Designing a nanobody against a TetR-type protein

A tyrosine on one of the target's helices meets two loops of the starting nanobody, in a site that mixes nonpolar side chains with acidic and basic ones. The target is an HTH tetR-type domain-containing protein from Bacteroidota.

Target sequence: MENTNFNTNQQAETRNRIIDAFIEHVLETGKPPVSVYKFAQSLGIPEEEFYRYFTSFQGVKGAVWERIFDETFAMMHAQEVYQSYSAKEKLLSFYYTWIEVLKKNRSYQLALYEGHADFKKVTPQEVRSFRDKFRNFAKGIIQEGKANDEIVDRKYISDKYDEALWLETLFVFQFWLKDTSVSFEKTDVAIEKSVRLTFDLIGRTAVDSFVDLAKFLFQSK

Starting nanobody: DVQLVESGGGLVQPGGSLRLSCAASGFTFDDIAMGWFRQAPGKEREFIGAIIRGSNFVYYAVSEKGRFTISRDNSKNTLYLQMNSLRPEDTAVYYCAANDYLGLLKSPERADYWGQGTLVTVSS

Predicted structure:
């Protein structure tokens, strides 16, 4: 039905208006809205219209994170050269693009997460969609890296590479939140050094050559 | 000693294309961060884009909308800037720069090494 197409477009537009207004509220006041009723009224929509898309402001926070991932992913793939990148280069592209997306609304991230979030203990519910999308992305680049011999398939360890990359992603986020350097240049350094270290560890490295030498020496006994 | 030598500048008509080269010597190409900057008359040096140390990933300035492409050729120790759809506003001296500590060189204040610059003039 033609009404189904219009309703889908109107629903996406209204959902985006709610997300945009939520971000703006946090940017202006430094905290999330308290009342769904007052928030919907300020948008000129009935409160029941909000509940067609979200059950709470927690759900809106989740949608903000999902938008951040989707924008990052779209910006990466808009570059023709992206498809020719190695796994390391695709991860670099993700982190540098993601930080550019985050920078647009740094005060939003500070208001919600500076000094009050402990992602190490429990990943907040609103981050789960972002994490799941990131882990799918990470699994894809790990598989590509293994196929191209950039990433070594190490029994019992390779299954954890995507989880390790997620922990690296949390490190980058928390580093950026605390970064007070001009233009966040320390975050840029942290990204390059941490990604280089990661790929030194999961790729063929001096560690592998040391193991080869040790095996040889034990055989020569 | 690290040395950077730009070439490929010149006069070009609006809508034209130009490829700049930066020949680098005195280092292992994978060990330094390199980038392109430009300085229009009466303006400060402006970041265009940079290649990440030890990779082919390129970070472009937010203002850049895909007319410029940065690449490298490790066999020639050369960084390139391909400029397409040139406009009179692109008239500037173009500089190659490098730093041997940072992974990404975005700020002219952090460049340890500069080339001499090459002039690009875009005019009818």
């Amino acid at each position: 039905m033609e009404n189904t197409n219009f309703n889908t477009n109107q629903q996406a537009e209204t959902r985006n208006r709610i997300i945009d207004a939520f971000i703006e509220h946090v940017l202006e006041t430094g905290k999330p809205p308290v009342s769904v009723y007052k928030f919907a009224q300020s948008l000129g929509i009935p409160e029941e219209e909000f509940y067609r898309y979200f059950t709470s402001f927690q759900g809106v926070k989740g949608a903000v994170w999902e938008r951040i991932f989707d924008e990052t992913f779209a910006m990466m793939h808009a570059q023709e050269v992206y498809q020719s990148y190695s796994a390391k280069e695709k991860l670099l592209s993700f982190y540098y693009t993601w930080i550019e997306v985050l920078k647009k609304n740094r005060s939003y991230q500070l208001a919600l997460y500076e000094g009050h979030a402990d992602f190490k203990k429990v990943t907040p519910q609103e981050v789960r969609s972002f994490r799941d999308k990131f882990r799918n992305f990470a699994k894809g680049i790990i598989q590509e890296g293994k196929a191209n011999d950039e990433i070594v398939d190490r029994k019992y360890i390779s299954d954890k590479y995507d989880e390790a990359l997620w922990l690296e992603t949390l490190f980058v986020f928390q580093f950026w939140l605390k970064d007070t350097s001009v233009s966040f240049e320390k975050t840029d350094v942290a990204i390059e050094k941490s990604v280089r270290l990661t790929f030194d560890l999961i790729g063929r490295t001096a560690v592998d050559s040391f193991v080869d030498l040790a095996k040889f020496l034990f055989q020569s006994k | 000693d690290v040395q950077l030598v730009e070439s490929g500048g010149g006069l070009v008509q609006p809508g034209g294309s130009l490829r700049l080269s930066c020949a680098a010597s005195g280092f292992t190409f994978d060990d330094i961060a390199m980038g392109w900057f430009r300085q229009a008359p009466g303006k400060e040096r402006e970041f265009i884009g940079a290649i990440i140390r030890g990779s082919n990933f390129v970070y472009y300035a937010v203002s850049e909308k895909g007319r410029f492409t940065i690449s490298r050729d490790n066999s020639k120790n050369t960084l390139y800037l391909q400029m397409n759809s040139l406009r009179p506003e692109d008239t500037a001296v173009y500089y190659c720069a490098a730093n041997d500590y940072l992974g990404l060189l975005k700020s002219p204040e952090r460049a340890d090494y500069w080339g001499q610059g090459t002039l690009v003039t875009v005019s009818s």

Structures and outcomes alike are computed, not measured, with each effect judged by comparing how predicted interfaces score. Numbering runs sequentially along each chain and follows no antibody scheme. Every step edits the best binder so far, called the working design.

1. What happens when Ile52 goes to Tyr, Gly54 to Ser and Arg110 to Leu? In CDR2, Ile52 rests against target Leu92 and Tyr96, and Gly54 grazes target Lys88. In CDR3, Arg110 forms a salt bridge with target Glu185. Prediction: The design ranks far lower, with no reliable placement on the target. Crowding in CDR2 or loss of the salt bridge could be responsible.

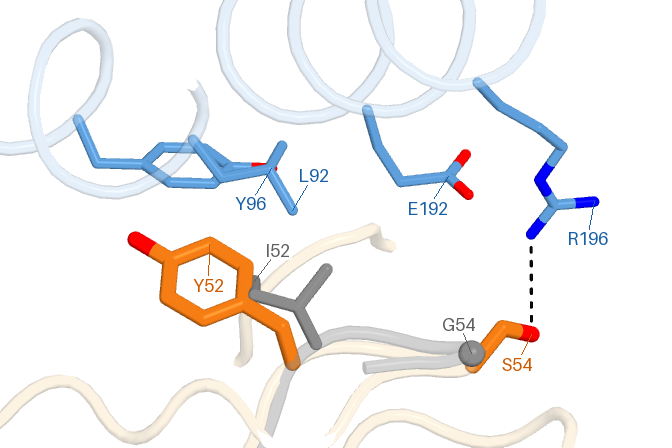
Ile52 to Tyr and Gly54 to Ser, with old side chains gray, new ones orange, and target Leu92, Tyr96, Glu192 and Arg196 blue. These views use one predicted model apiece and draw its polar contacts as dashes; the text goes by what most predictions agree on, which may be fewer bonds.

2. How do the CDR2 edits Gly54 to Gln, Asn56 to Tyr and Phe57 to Thr fare? Gly54 lies by target Lys88, Asn56 has a backbone hydrogen bond to target Glu89, and Phe57 spreads across target Tyr85, Glu89, Leu92, Ser93 and Tyr96. Prediction: They are strongly disfavored by the calculation, and no dependable complex emerges. Threonine probably cannot cover the surface that the ring does, though the other edits may contribute.

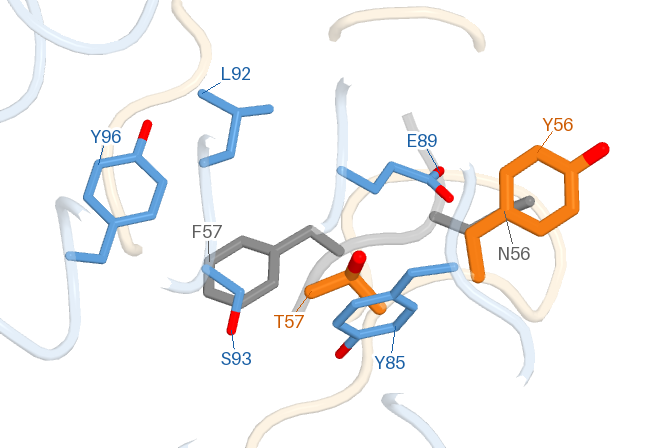
Phe57 to Thr and Asn56 to Tyr, with target Tyr85, Glu89, Leu92, Ser93 and Tyr96.

3. What follows from Tyr59 to Gln, Gly103 to Asp and Leu104 to Val? CDR2's Tyr59 leans on target Tyr96 and Glu100, hydrogen bonding to the latter. In CDR3, Gly103 brushes target Glu192, and Leu104 contacts target Tyr96 and Asp188. Prediction: The modelled interaction gets much weaker and its geometry is uncertain. Smaller side chains may leave target Tyr96 uncovered, and the aspartate may repel Glu192.

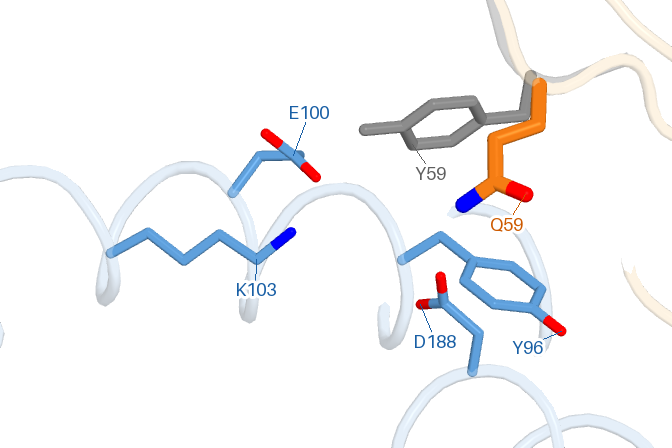
Tyr59 to Gln, with target Tyr96, Glu100, Lys103 and Asp188.

4. Where does a design with Ile52 to Val, Asn56 to Leu and Tyr101 to Trp stand? Ile52 touches target Leu92 and Tyr96, Asn56 bonds to target Glu89, and CDR3's Tyr101 just reaches target Lys193. Prediction: It comes out far behind in the prediction. With no trustworthy arrangement to inspect, the loss cannot be traced to one edit.

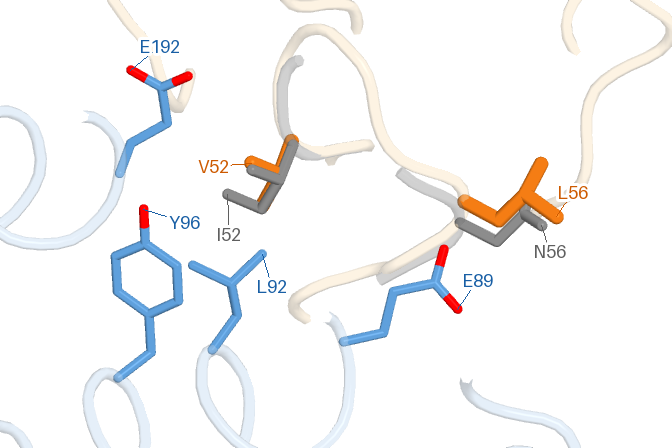
Ile52 to Val and Asn56 to Leu, with target Glu89, Leu92, Tyr96 and Glu192.

5. What does Val58 to Leu do alone? This CDR2 valine has a backbone hydrogen bond to target Tyr85. Prediction: The design is far inferior by the score and cannot be placed with confidence. The contacts do not explain why so mild an edit costs so much in this sequence.

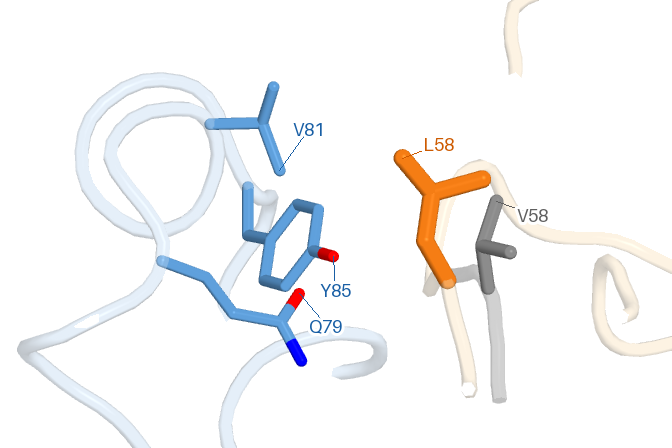
Val58 to Leu, with target Gln79, Val81 and Tyr85.

6. What is the effect of Ser55 to Thr? The serine, in CDR2, lies against target Glu89. Prediction: The edit is favored by the calculation and enters the working design. Thr55 touches both target Lys88 and Glu89. Binder Arg53 now contacts target Arg196, Leu102 meets target Val189, and Tyr101 gains a backbone hydrogen bond to target Lys193, while Val58 loses its bond to target Tyr85. Threonine's extra methyl group may subtly change how the loops sit.

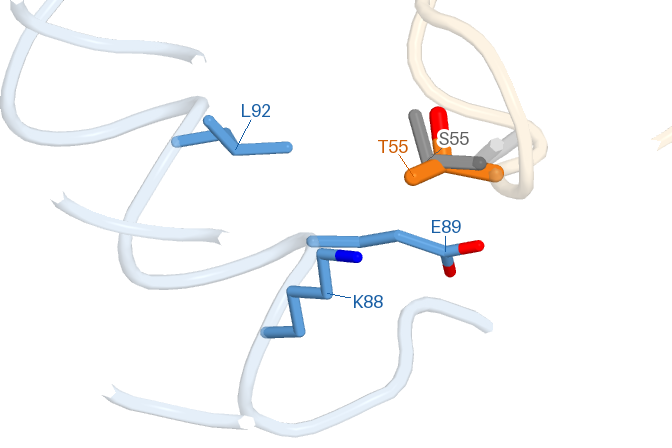
Ser55 to Thr, with target Lys88, Glu89 and Leu92.

7. How do Asn56 to Gly, Tyr59 to Phe and Leu104 to His compare? Asn56 bonds to target Glu89, Tyr59 touches target Tyr96 and bonds to Glu100, and Leu104 sits on target Tyr96 and Asp188. Prediction: The design ranks much lower, with no credible position on the target. A looser backbone, a missing hydroxyl and a polar ring replacing leucine are all possible causes.

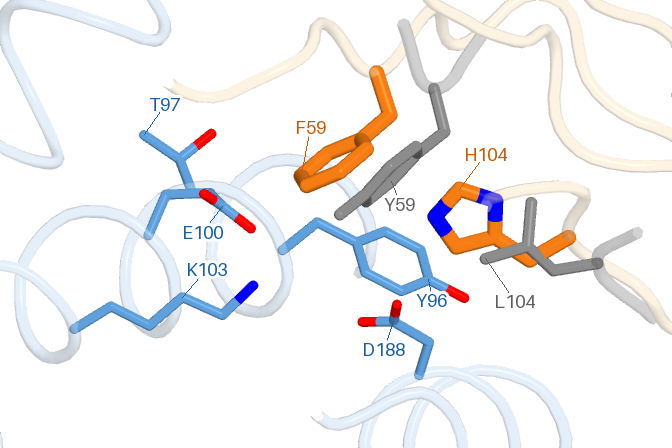
Tyr59 to Phe and Leu104 to His, with target Tyr96, Glu100, Lys103 and Asp188.

8. What comes of Phe29 to Ile, Val58 to Ile and Tyr101 to Gly? CDR1's Phe29 has no consistent target contact, Val58 skims target Tyr85, and Tyr101 has its backbone bond to target Lys193. Prediction: The modelled interaction gets weaker. Ile58 regains the backbone bond to Tyr85, but neither Ile29 nor Gly101 holds a contact, and binder Ile52 leaves target Leu92. Glycine may loosen CDR3, although no edit is isolated here.

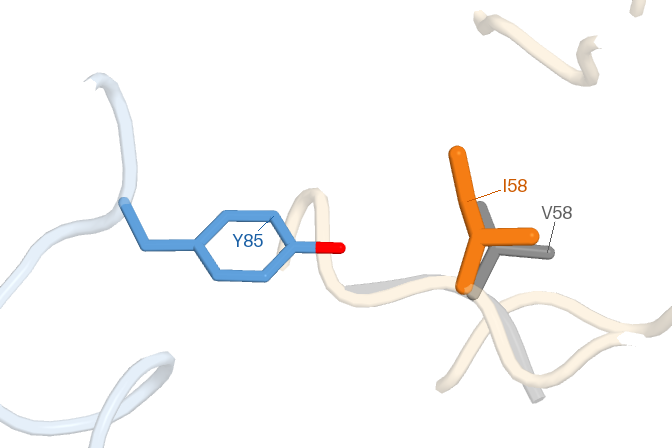
Val58 to Ile, with target Tyr85.

9. What if Tyr59 goes to Glu? The tyrosine rests on target Tyr96 and hydrogen bonds to target Glu100. Prediction: This design comes out behind. Glu59 sits near the target's acidic Glu100 and Asp188. Repulsion and the lost ring contact probably outweigh a new salt bridge between binder Asp31 and target Arg196.

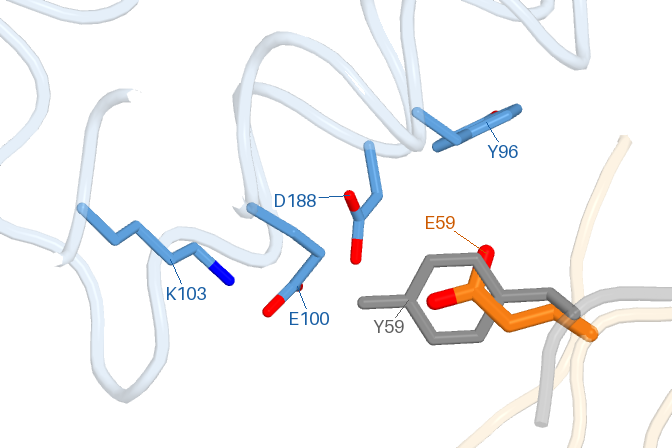
Tyr59 to Glu, with target Tyr96, Glu100, Lys103 and Asp188.

10. How do Thr55 to Asp, Lys106 to His and Arg110 to His play out? Thr55 touches target Lys88 and Glu89, while CDR3's Lys106 and Arg110 form salt bridges with target Asp188 and Glu185, respectively. Prediction: The set is heavily disfavored, and the binder shifts. Asp55 pairs with Lys88 but lies near the like-charged Glu89. His106 hydrogen bonds to Asp188, and His110 to the backbone of target Val182. Mostly neutral histidines may be poor substitutes for the two positive charges.

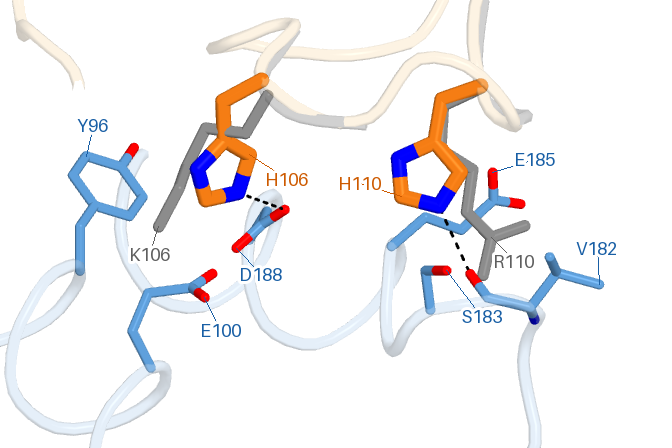
Arg110 to His and Lys106 to His, with the old binder overlaid on the new pose beside target Val182, Ser183, Glu185 and Asp188.

11. What does Tyr101 to Arg do? The tyrosine's link to target Lys193 is a backbone hydrogen bond. Prediction: The two designs rank about level, so the working design keeps tyrosine. Arg101 only grazes Lys193, and binder Leu102 leaves target Val189. The ring at 101 apparently contributes little.

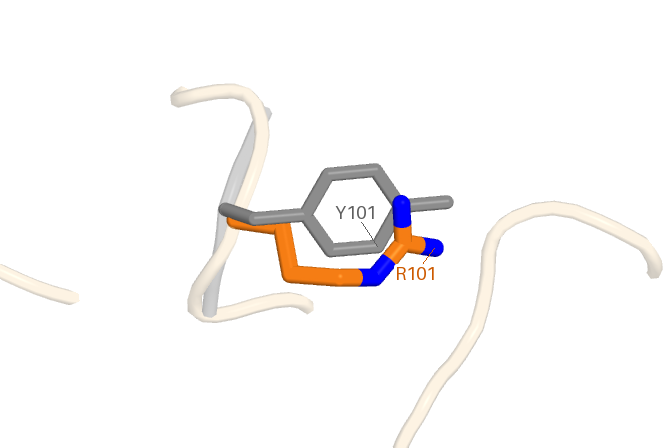
Tyr101 to Arg, with no target residue near enough to draw.

12. What results from Arg53 to Lys, Tyr101 to Asn and Gly103 to Arg? CDR2's Arg53 forms a salt bridge with target Glu192 and leans on target Arg196. Tyr101 bonds to target Lys193, and Gly103 brushes Glu192. Prediction: The design is markedly inferior by the score. The binder moves, Lys53 scarcely reaches Arg196, and Asn101 has no lasting contact. Binder Arg103 takes over the bridge to Glu192, but its charge lands near Lys193 and Arg196, which may cancel the benefit.

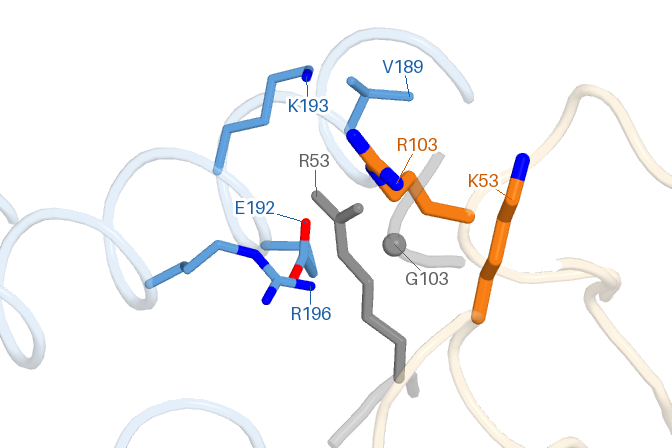
Gly103 to Arg and Arg53 to Lys, with target Val189, Glu192, Lys193 and Arg196.

13. What about Arg53 to Asp, Tyr101 to Ile and Gly103 to Lys? The same old residues face target Glu192, Lys193 and Arg196. Prediction: The modelled interaction gets far weaker. Asp53 and Ile101 make no steady contact, and the new lysine touches Glu192 without a salt bridge, close to the positive Arg196. Losing Arg53's contacts and adding a long cation at 103 are plausible causes, shared with the previous step.

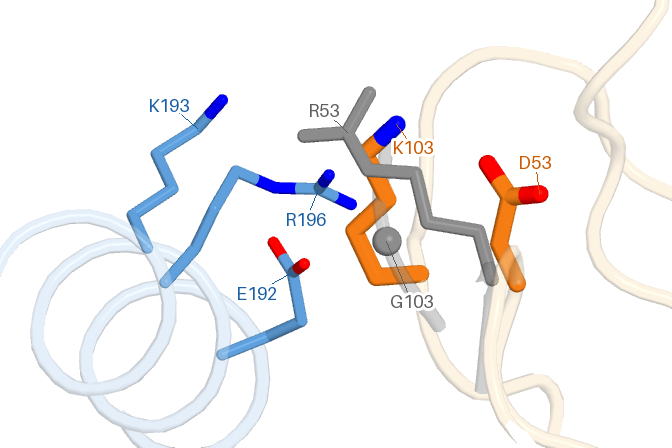
Arg53 to Asp and Gly103 to Lys, with target Glu192, Lys193 and Arg196.

14. How do Ile52 to Leu, Val58 to Leu and Leu102 to Phe fare? Ile52 contacts target Leu92, Tyr96 and Glu192, Val58 skims target Tyr85, and CDR3's Leu102 touches target Val189. Prediction: The trio comes out ahead and joins the working design. Phe102 spans target Val189, Glu192, Lys193 and Arg196. Leu58 makes the backbone bond to Tyr85, while Leu52 gives up Tyr96. Binder Gly103 gains a backbone bond to Glu192, and Lys106 a salt bridge to target Glu100. The ring may suit the carbon stretches of the long charged side chains, but no edit earns sole credit. Since Leu58 alone is strongly disfavored in step 5, its effect seems to depend on the surrounding sequence.

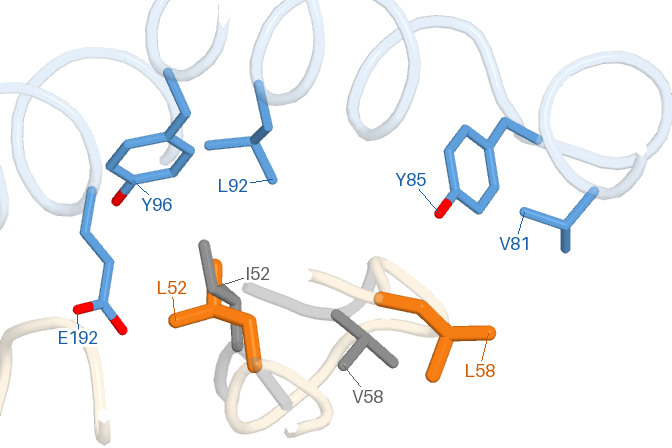
Ile52 to Leu and Val58 to Leu, with target Val81, Tyr85, Leu92, Tyr96 and Glu192.

15. What does Thr55 to Ser do in this setting? The threonine now rests only on target Glu89. Prediction: The design ranks lower, and threonine stays. Serine touches the same residue, so the contacts do not explain the gap. As in step 6, the branched side chain may help shape the loop.

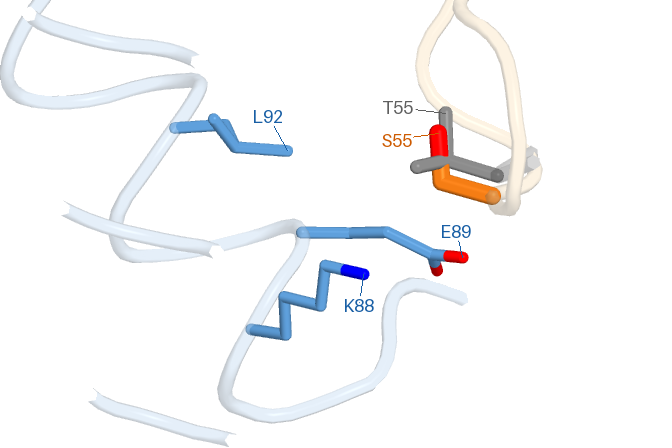
Thr55 to Ser, with target Lys88, Glu89 and Leu92.

The best design is that of step 14, carrying Ile52 to Leu, Ser55 to Thr, Val58 to Leu and Leu102 to Phe. It ranks far higher than the start, and its interface is predicted with confidence.

Final nanobody: DVQLVESGGGLVQPGGSLRLSCAASGFTFDDIAMGWFRQAPGKEREFIGAILRGTNFLYYAVSEKGRFTISRDNSKNTLYLQMNSLRPEDTAVYYCAANDYFGLLKSPERADYWGQGTLVTVSS

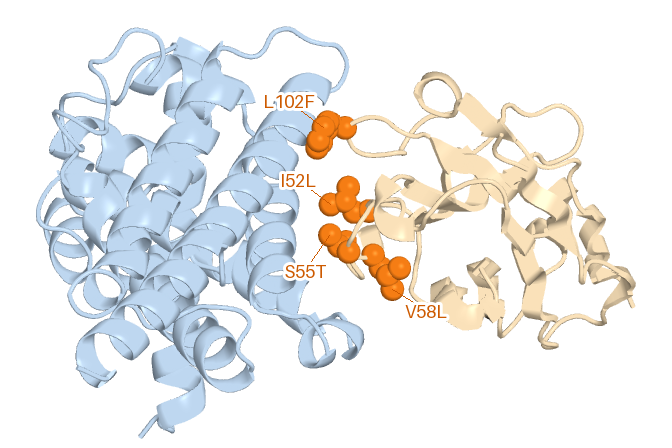
The whole final complex, with the target pale blue, the binder pale orange and side chains that differ from the start as orange spheres.

The predictions favor a binder that covers this helical site with CDR2 and CDR3. In CDR2, that means an aromatic Phe57 across target Tyr85, Leu92, Ser93 and Tyr96, an aliphatic residue at 52 against target Leu92, and Arg53 beside target Glu192. Asn56 and Leu58 supply backbone hydrogen bonds. Threonine over serine at 55 is the best-supported preference, holding as a single edit in two backgrounds.

In CDR3, the favored design has an aromatic ring at 102, glycine at 103, and a nonpolar Leu104 on target Tyr96. Positive side chains at 106 and 110 face the target's acidic Glu100, Asp188 and Glu185, while 101 accepts tyrosine or arginine.

The predictions argue against an acid at binder position 59. Less certainly, because the edits come in groups, they also disfavor shrinking Phe57, replacing Arg53 or Leu104, putting a charge at 103, and removing the positive charges at 106 and 110.